The target was adenylate kinase from Lachnospiraceae.

Target sequence: MKQHIHIFGASGSGTTTIAQGICKKIGYQNFDSDNYFWLPTTDPFTMVRDRQECMRLIQNDFQSHNQWILSFSITGWGEMLLPLFDLVVFVYVPQDIRMERLKKREYERYGDRMLIGGDRYQKSLDFIEWASAYDLGTKNGRSLQKHEAWLKKVTCPVIRVDNRNLEESIQKVINAI

Starting antibody Fv, with VH and VL each numbered sequentially: VH: QVQLQQSGPELVRPGASVKMSCKASGYTFTDYYMHWVKQRPGQALEWIGMIFPENGITTLNQKFRGKATLNVDKSSNTAYMQLSSLTSEDSAVYYCARDDDDDDYWGQGTTLTVSS VL: DIQMTQSPASLSASVGETVTITCRASENAYYGLTWYQQKQGKSPQLLVYNVNWLAEGVPSRFSGSGSGTQFSLKINSLQPEDFGGYFCQHTYSNPHTFGGGTKLEVK

Here is the predicted structure of the unmutated complex.
């Protein structure tokens, strides 16, 4: 029975939504990697947390729970966590679907602030453009190429999920636990 | 064990082109971005761009568009950079580097001298 | 493009002193801030990645810090082998830009 699960993929692939759905069904604790990497500011995703603090916080949370799911990517900052996972789930969603979901999520989060004239307009535009480079790997950061290469470093079981249907994705991961 | 072996020094005339190589060993060549970096004597480093060897997709610094072309040969684990329309400003040491989050590996550098 | 302004350009210090080198980014560099050491005639070597993470084998007298647009590399109790070149790089966005470098020389 798998106890320490990492579910990751591109922005807009639904990794945290899958993780939360699984946790609700089987009682595991969900941790979102972005909650450690970023300071909790009013304008989110703007202030990077100190690395020692980030690692201390995430390790404390892992130690206080026997069964957990870490959602979202740790590529570029959390590679020392690899030995802790006993199941890894890679979520891939075709780019057109992923980008549509991501734009919708940005609007739900920021509303008219992300539209022309809003104080979030340029930051949301920059984020969407950055995220659109995932499949071809033409910008630094998260890319399909980096994620596929990272999966070769994983020594525990790996499953792949396309997350076109959330309930099917949740059940597929539960069946591998 | 990871090693990036770059081709030897080049002496070329202005207006010519040059192609330099970076042969990788000790790791899976197709799993990592390969970067190219320029350093003129006594000056700061400049990032030229990167290529992902598995699919050959390149990302260049805009300053080097039209100047540098990046390629790979997967069968020989070798990355290539071609520089065109050479001027004295292109005289520099050029490095290849494999980027990894907690490691990096740099080649020994290739010295290019553009002299009339 | 994110521009990196590194200071000082040169620095003289004695063995046993503590020095600090700074890099300022023209916009938020997030977590992609890296520090390198380069000895004359040699390839760069990684010191610090992700702002404050020491690379393998790097002595604990080196430390990185910073966030947003302000970053620092601190070298406590300088050793003879610490003299040489130092520079930062951001890797958050393209192009990856380097700071102008700092030459650390023995006084």
């Amino acid at each position: 029975m798998k106890q320490h699960i990492h579910i990751f993929g591109a922005s807009g692939s639904g990794t945290t939504t899958i993780a939360q759905g699984i946790c609700k069904k089987i009682g595991y604790q969900n941790f979102d990697s972005d909650n450690y990497f970023w300071l909790p500011t009013t304008d989110p995703f703007t202030m990077v947390r100190d690395r020692q603090e980030c690692m201390r916080l995430i390790q404390n949370d892992f130690q206080s729970h026997n069964q957990w799911i870490l959602s979202f990517s740790i590529t570029g900052w959390g590679e020392m966590l690899l030995p802790l996972f006993d199941l890894v789930v890679f979520v891939y969603v075709p780019q057109d679907i992923r980008m549509e979901r991501l734009k919708k999520r940005e609007y739900e989060r920021y509303g008219d602030r992300m539209l022309i004239g809003g104080d979030r307009y340029q930051k949301s535009l920059d984020f969407i453009e950055w995220a659109s480079a995932y499949d071809l790997g033409t910008k630094n950061g998260r890319s399909l190429q980096k994620h596929e290469a990272w999966l070769k470093k994983v020594t525990c079981p790996v499953i792949r999920v396309d997350n076109r249907n959330l309930e099917e994705s949740i059940q597929k991961v539960i069946n591998a636990i | 064990q990871v090693q990036l072996q770059q081709s030897g020094p080049e002496l070329v005339r202005p207006g010519a082109s040059v192609k330099m190589s970076c042969k990788a060993s000790g790791y899976t060549f197709t799993d990592y971005y390969m970067h190219w970096v320029k350093q003129r004597p006594g000056q700061a480093l400049e990032w030229i761009g990167m290529i992902f060897p598995e699919n050959g997709i390149t990302t260049l610094n805009q300053k080097f568009r039209g100047k540098a072309t990046l390629n790979v040969d997967k069968s020989s684990n070798t990355a290539y950079m071609q520089l065109s329309s050479l001027t004295s400003e292109d005289s520099a040491v050029y490095y290849c580097a494999r980027d990894d989050d907690d490691d990096d590996y740099w080649g020994q550098g290739t010295t290019l001298t553009v002299s009339s | 493009d994110i521009q990196m302004t590194q200071s000082p350009a040169s620095l003289s210090a004695s063995v046993g002193e503590t020095v600090t080198i700074t890099c300022r980014a023209s916009e938020n560099a997030y977590y992609g801030l890296t520090w390198y050491q380069q000895k004359q005639g040699k390839s760069p070597q990684l010191l610090v990645y992700n702002v404050n993470w020491l690379a393998e084998g790097v002595p604990s007298r080196f430390s990185g810090s910073g966030s947003g647009t302000q970053f620092s590399l601190k070298i406590n109790s300088l050793q003879p082998e610490d003299f040489g070149g130092y520079f930062c790089q951001h890797t958050y966005s393209n192009p990856h830009t380097f700071g102008g470098g700092t030459k650390l020389e023995v006084k």

No experimental measurements were used, so every structure and binding effect here was a computational prediction.

When VH D31N was applied to the starting design, binding was predicted to go down. In CDR-H1, the aspartate had rested against A149 and K152 on a target helix and formed a salt bridge with the lysine. Asparagine has nearly the same shape but no charge, so losing that attraction was a plausible cause, although the mutant could not be placed reliably on the target. The starting sequence remained the working design.

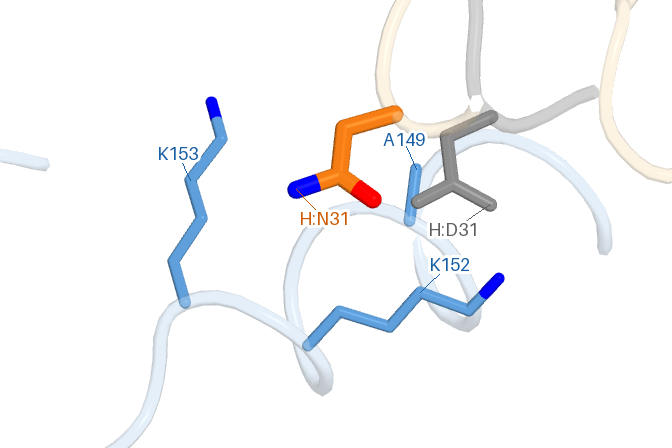
VH D31N near target A149, K152 and K153, with the old side chain in gray, the new one in orange and target residues in blue. Throughout, dashed lines are the polar contacts of just the one model drawn; the text follows the consensus of the predictions, so the two can differ.

The binder with VH D31S + VL Y31F + VL N50F was predicted to bind less avidly than the working design and was set aside. Serine gave up the charge that paired with target K152. In CDR-L1, VL Y31 had lain against target F37, and phenylalanine kept its ring without the hydroxyl. In CDR-L2, a bulky ring replaced a small amide that had grazed target G76 and W77. The mutant's position was uncertain, and no single substitution could be blamed.

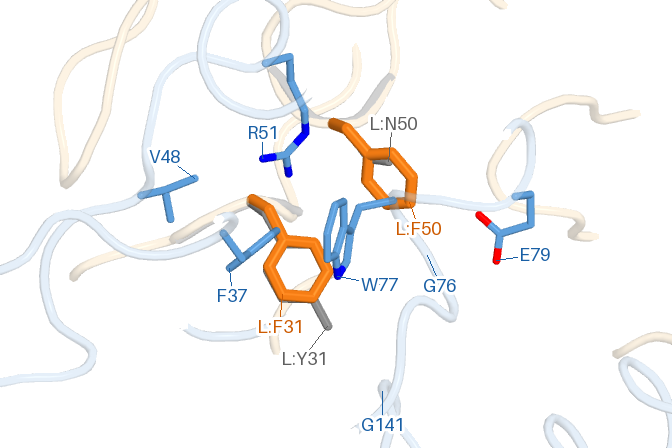
VL Y31F + VL N50F overlaid on the earlier design's pose, near target F37, G76 and W77.

With VH Y33S + VL Y30F + VL N50H, the binder was expected to bind much less tightly. VH Y33, in CDR-H1, had hydrogen-bonded to the backbone of target G137 and leaned on target K146, a reach that serine probably could not match. VL Y30 had only brushed target F45, and VL N50 had been similarly peripheral. No dependable complex emerged to test that reading, and the working design stayed.

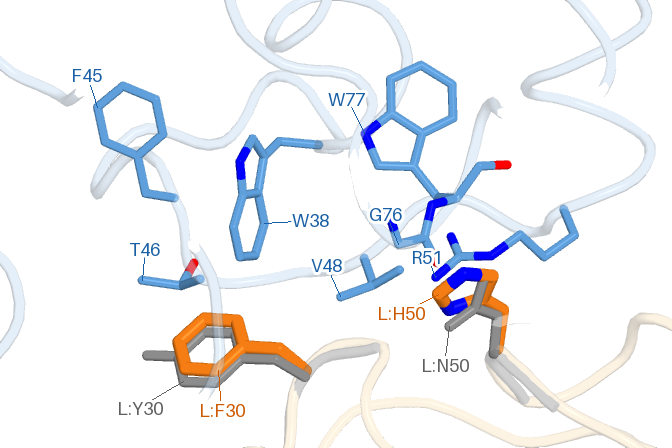
VL N50H + VL Y30F overlaid on the earlier design's pose, near target F45, G76 and W77.

When VH D101P + VL Y31F + VL Y92W was applied, predicted binding went up, and this mutant became the working design. In CDR-L3, VL Y92 had scarcely reached target N140, whereas the larger tryptophan settled against target D126 and W130. VL F31 kept the contact with target F37 and added W38. In CDR-H3, proline gave up a hydrogen bond to the target G76 backbone but removed a negative charge near target E79. Elsewhere, VH D31 lost its packing on target K152 while keeping the salt bridge. Broader aromatic contact and less repulsion could both have helped, but their shares were not separable.

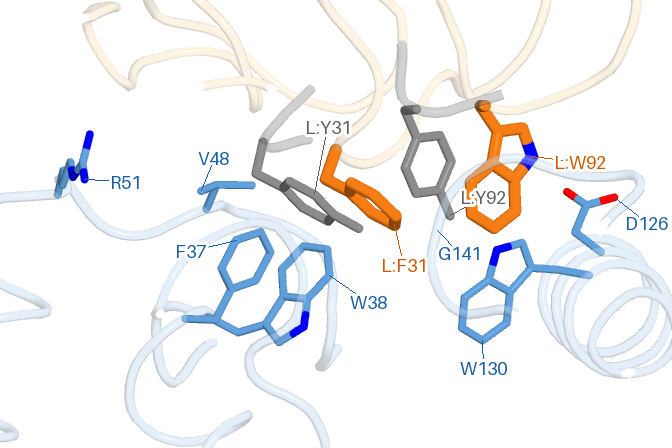
VL Y31F + VL Y92W among target F37, W38, D126 and W130.

The binder with VH I57E was predicted to bind far less avidly and was dropped. This CDR-H2 isoleucine made only glancing contact with target L136, and the glutamate mutant yielded no trustworthy arrangement. A charge beside a leucine can be costly without a polar partner, but so light a contact did not explain so large a loss.

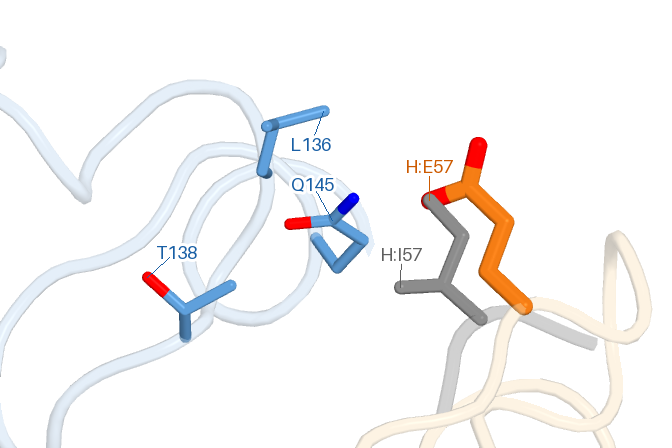
VH I57E near target L136, T138 and Q145.

With VH D31S + VH E54D + VL N94D, the binder was expected to bind much less tightly, so nothing was carried forward. Serine removed the salt bridge to target K152, while the CDR-H2 substitution shortened another acid at the fringe of that lysine. In CDR-L3, VL N94 had hydrogen-bonded to the backbone of target T138. Aspartate cannot donate such a bond as asparagine can, which may have mattered, though the mutant's contacts were unresolved.

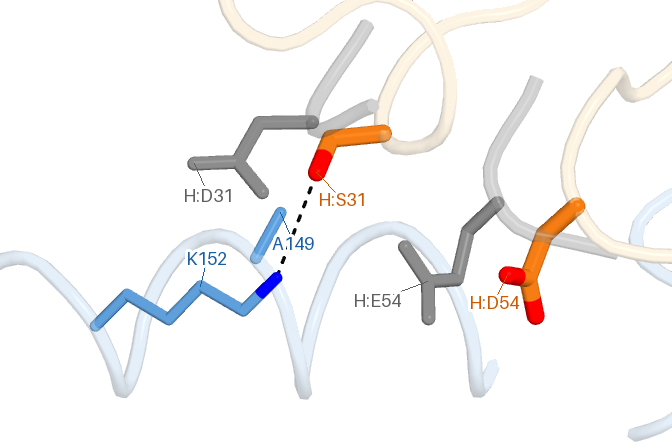
VH D31S + VH E54D beside target A149 and K152.

When VH Y33E + VH T59R + VL Y49R was applied, predicted binding fell sharply and the working design stood. VH Y33 had been hydrogen-bonding to target S143 and the G137 backbone while lying against target K146, and glutamate removed both its ring and its hydroxyl. In CDR-H2, a long arginine replaced a threonine just within reach of target T138. Framework residue VL Y49 had hydrogen-bonded to target R51, so arginine there risked repulsion. Without a reliable model of the complex, these remained candidate explanations.

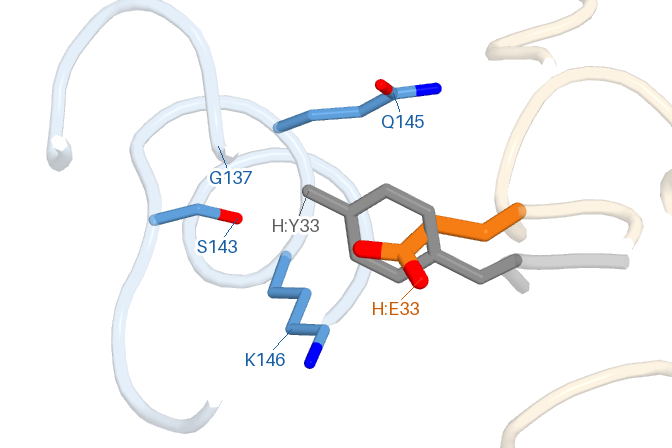
VH Y33E near target G137, S143 and K146.

The binder with VH D31N, now made on the updated working design, was predicted to bind less avidly and was not kept. Asparagine still rested on target A149, but the salt bridge with target K152 was gone. This single substitution suggested that the charge was useful in this setting.

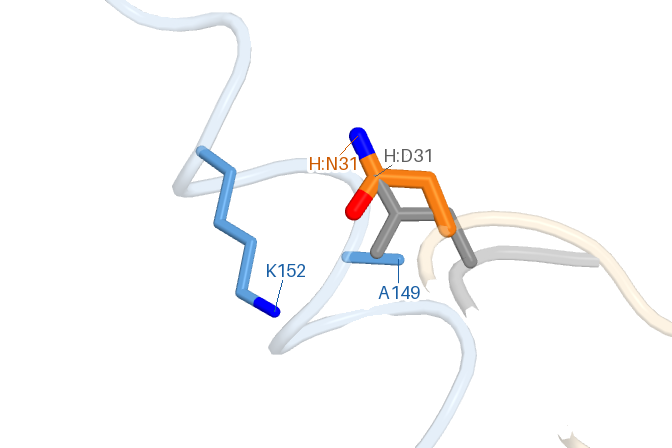
VH D31N beside target A149 and K152.

With VL F31A, the binder was expected to bind more tightly, and it became the working design. Alanine still touched target F37 and W38, so the ring was not needed to reach them. In CDR-L2, VL N50 gained a hydrogen bond to the target G76 backbone and VL V51 came against target V48, while VL Y30 lost its hydrogen bond and packing with target D126. The smaller side chain probably let the neighboring loop sit closer to the target.

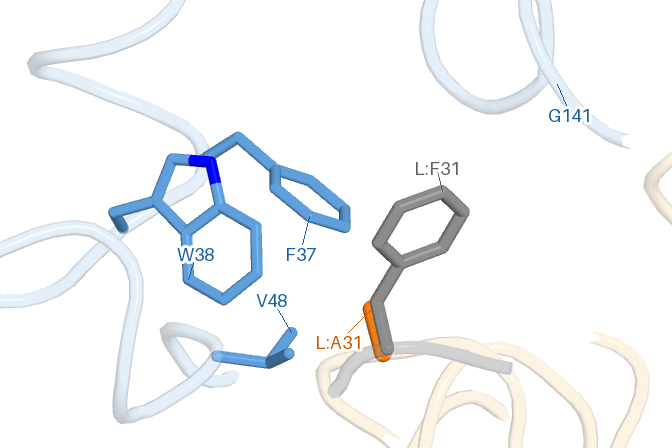
VL F31A near target F37, W38 and V48.

When VH I57E was applied to this working design, predicted binding went down steeply, and the substitution was rejected. Isoleucine had by now been packing against target L136, whereas glutamate only skimmed target Q145. Across the interface, VL W53 also lost contact with target M55. A nonpolar contact seemed to have been traded for a charge with no firm partner.

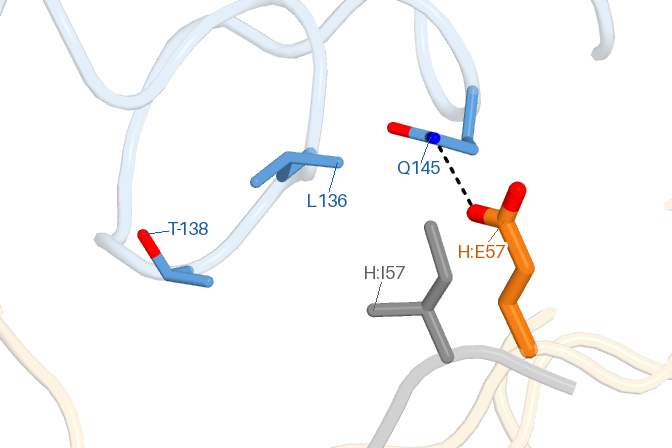
VH I57E among target L136, T138 and Q145.

The binder with VH D31W + VL N50F + VL W53E was predicted to bind far less avidly and was discarded. VL W53, in CDR-L2, had been nestled among target F37, V48, R51, C54, M55 and W77, with a hydrogen bond to the R49 backbone. Glutamate was a poor chemical match for that largely nonpolar pocket. The other substitutions removed the groups that bonded to target K152 and the G76 backbone, so the loss could not be apportioned, and no credible placement was found.

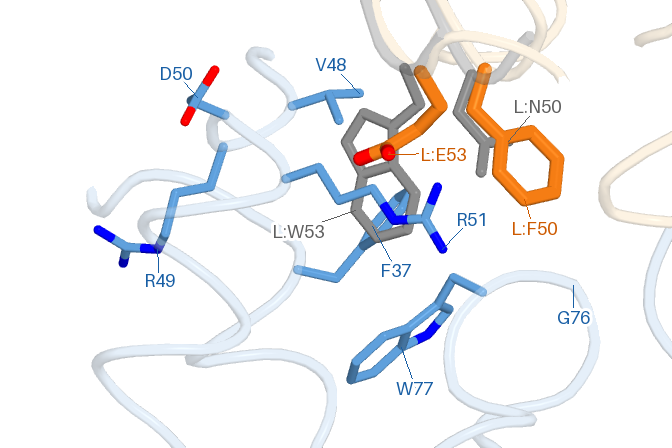
VL W53E + VL N50F overlaid on the earlier design's pose, near target F37, V48, R51, G76 and W77.

With VH T59R + VL N50Y + VL L54F, the binder was expected to bind much less tightly, leaving the working design unchanged. VH T59 had been hydrogen-bonding to the target T138 backbone, and VL N50 to the target G76 backbone while touching F37. Much larger side chains may not have fitted these close approaches. VL L54, in CDR-L2, had hardly met target R51. How the mutant would sit was unclear.

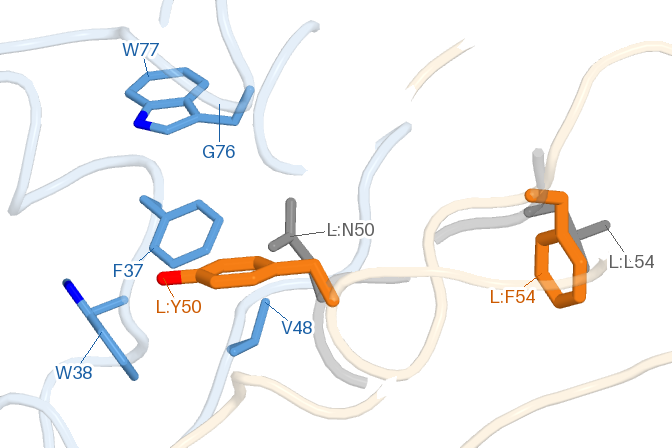
VL N50Y + VL L54F overlaid on the earlier design's pose, near target F37, G76 and W77.

When VL W53Y was applied, predicted binding dropped a long way, and tryptophan was retained. Even another aromatic residue left the complex poorly defined. Tyrosine has a smaller ring system and lacks the indole NH, so it probably could neither fill the pocket between target F37, M55 and W77 nor reproduce the bond to the target R49 backbone.

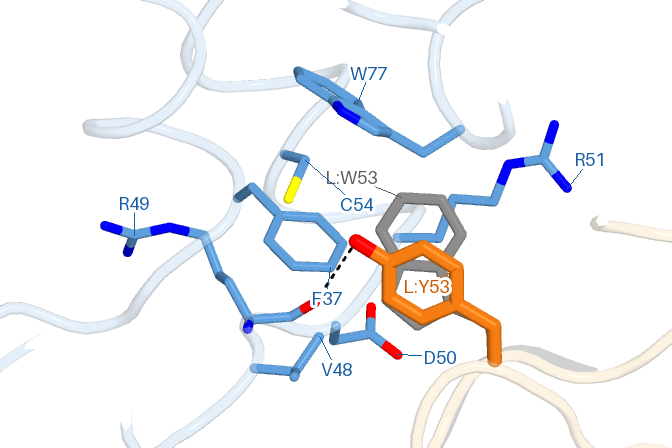
VL W53Y near target F37, V48, R49, R51, C54 and W77.

The binder with VL Y30S was predicted to bind less avidly and was passed over. This CDR-L1 tyrosine had lightly touched target F45 and K123, and serine just brushed target W38. Such faint contacts did not account for the result, although the ring might have supported the loop's shape.

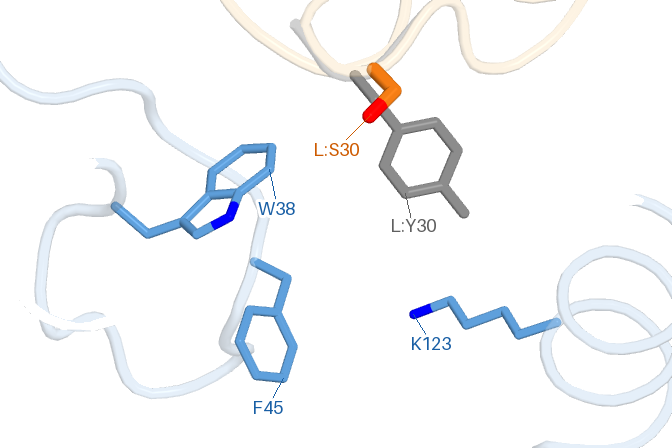
VL Y30S near target W38, F45 and K123.

With VH D31W + VH P101S + VL N50V, the binder was expected to bind much less tightly and was not adopted. Tryptophan replaced the acid paired with target K152, serine replaced a rigid proline resting on target G76, and valine could not offer the side-chain hydrogen bond that VL N50 made to the same glycine. Any of these might have contributed, and the mutant had no convincing bound structure.

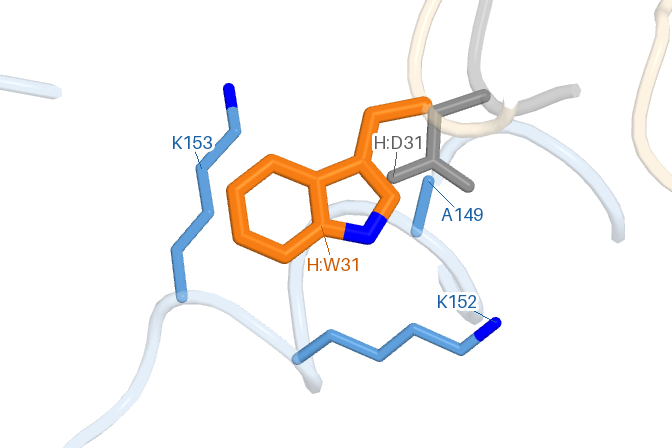
VH D31W near target A149, K152 and K153.

When VH D31E + VH Y32F + VL L54I was applied, predicted binding went down and the working design was kept. Glutamate preserved the salt bridge with target K152 and the contact with A149, and added packing on the lysine. VH F32 and VL I54 stayed marginal to target K153 and R51, respectively, like the residues they replaced. However, VH D102 in CDR-H3 came close to target E79. That repulsion was a possible cause, and keeping the salt bridge was evidently not enough.

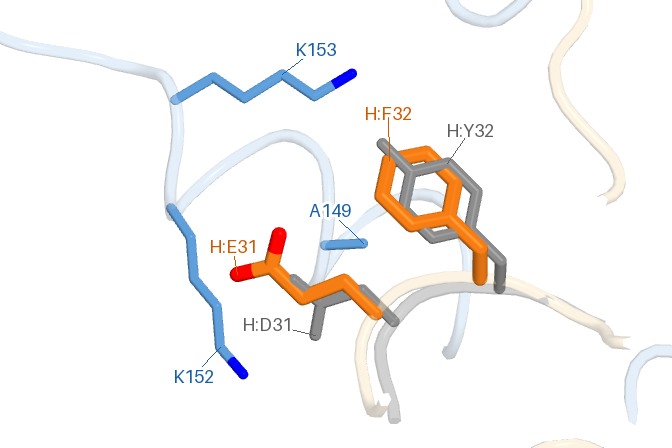
VH D31E + VH Y32F beside target A149, K152 and K153.

The binder with VH D31N + VH I57E + VH P101D was predicted to bind more avidly and became the working design. VH N31 lay against target K152 without a salt bridge, and VH E57 exchanged packing on target L136 for a hydrogen bond to Q145. The restored VH D101 recovered its hydrogen bond to the target G76 backbone, despite the nearby E79. VH Y32 and VH F52 gained packing on target K153 and A149, respectively, while VL Y49 lost its bond to target R51. Since VH D31N and VH I57E had each been unfavorable alone, the combination may have reseated VH along the target helix, but no one substitution could claim the gain.

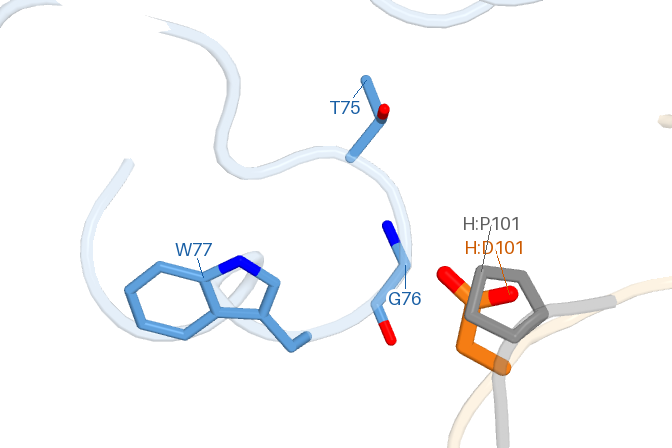
VH P101D beside target T75, G76 and W77.

This was the best design overall. It differed from the start by VH D31N + VH I57E + VL Y31A + VL Y92W, had a confidently modelled interface, and was predicted to bind far better.

Final sequence: VH: QVQLQQSGPELVRPGASVKMSCKASGYTFTNYYMHWVKQRPGQALEWIGMIFPENGETTLNQKFRGKATLNVDKSSNTAYMQLSSLTSEDSAVYYCARDDDDDDYWGQGTTLTVSS VL: DIQMTQSPASLSASVGETVTITCRASENAYAGLTWYQQKQGKSPQLLVYNVNWLAEGVPSRFSGSGSGTQFSLKINSLQPEDFGGYFCQHTWSNPHTFGGGTKLEVK

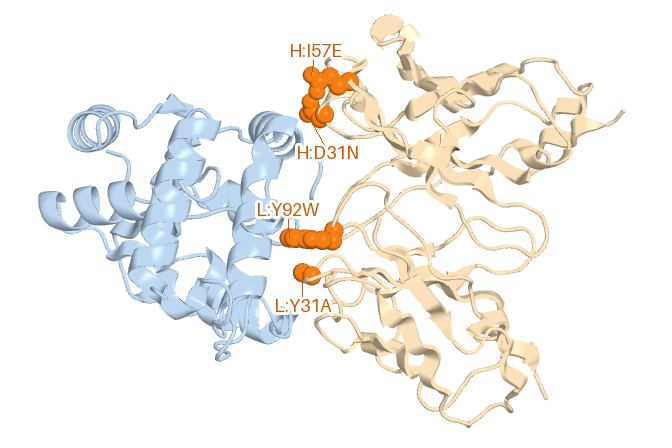
The whole final complex, with the target in pale blue, the binder in pale orange and side chains that differ from the start as orange spheres.

Taken together, the predictions favored tryptophan at VL 53, filling the target pocket around F37, V48, M55 and W77, with a small alanine at VL 31 against target F37 and W38. They were also consistent with tryptophan at VL 92 against target W130 and N140, although that substitution was never isolated. Compact polar side chains suited the target's exposed loop backbone, with VL N50 and VH D101 bonding to G76 and VL N94 to G137 and T138. Along the target's lysine-rich helix, the best design paired VH D99 with K146, VH E54 with K152 and VH E57 with Q145, while VH Y32 and VH F52 supplied aromatic packing.

The predictions argued against replacing VL W53, even with tyrosine, or shrinking VL Y30 to serine. Mutants that replaced VL N50 or VH Y33, or put arginine at VH 59, also fared poorly, though always alongside other substitutions. Further acid near target E79 called for caution. At VH 31 and VH 57, the preferred chemistry depended on context: aspartate and isoleucine won the single comparisons, and asparagine and glutamate were favored only when introduced together with aspartate at VH 101.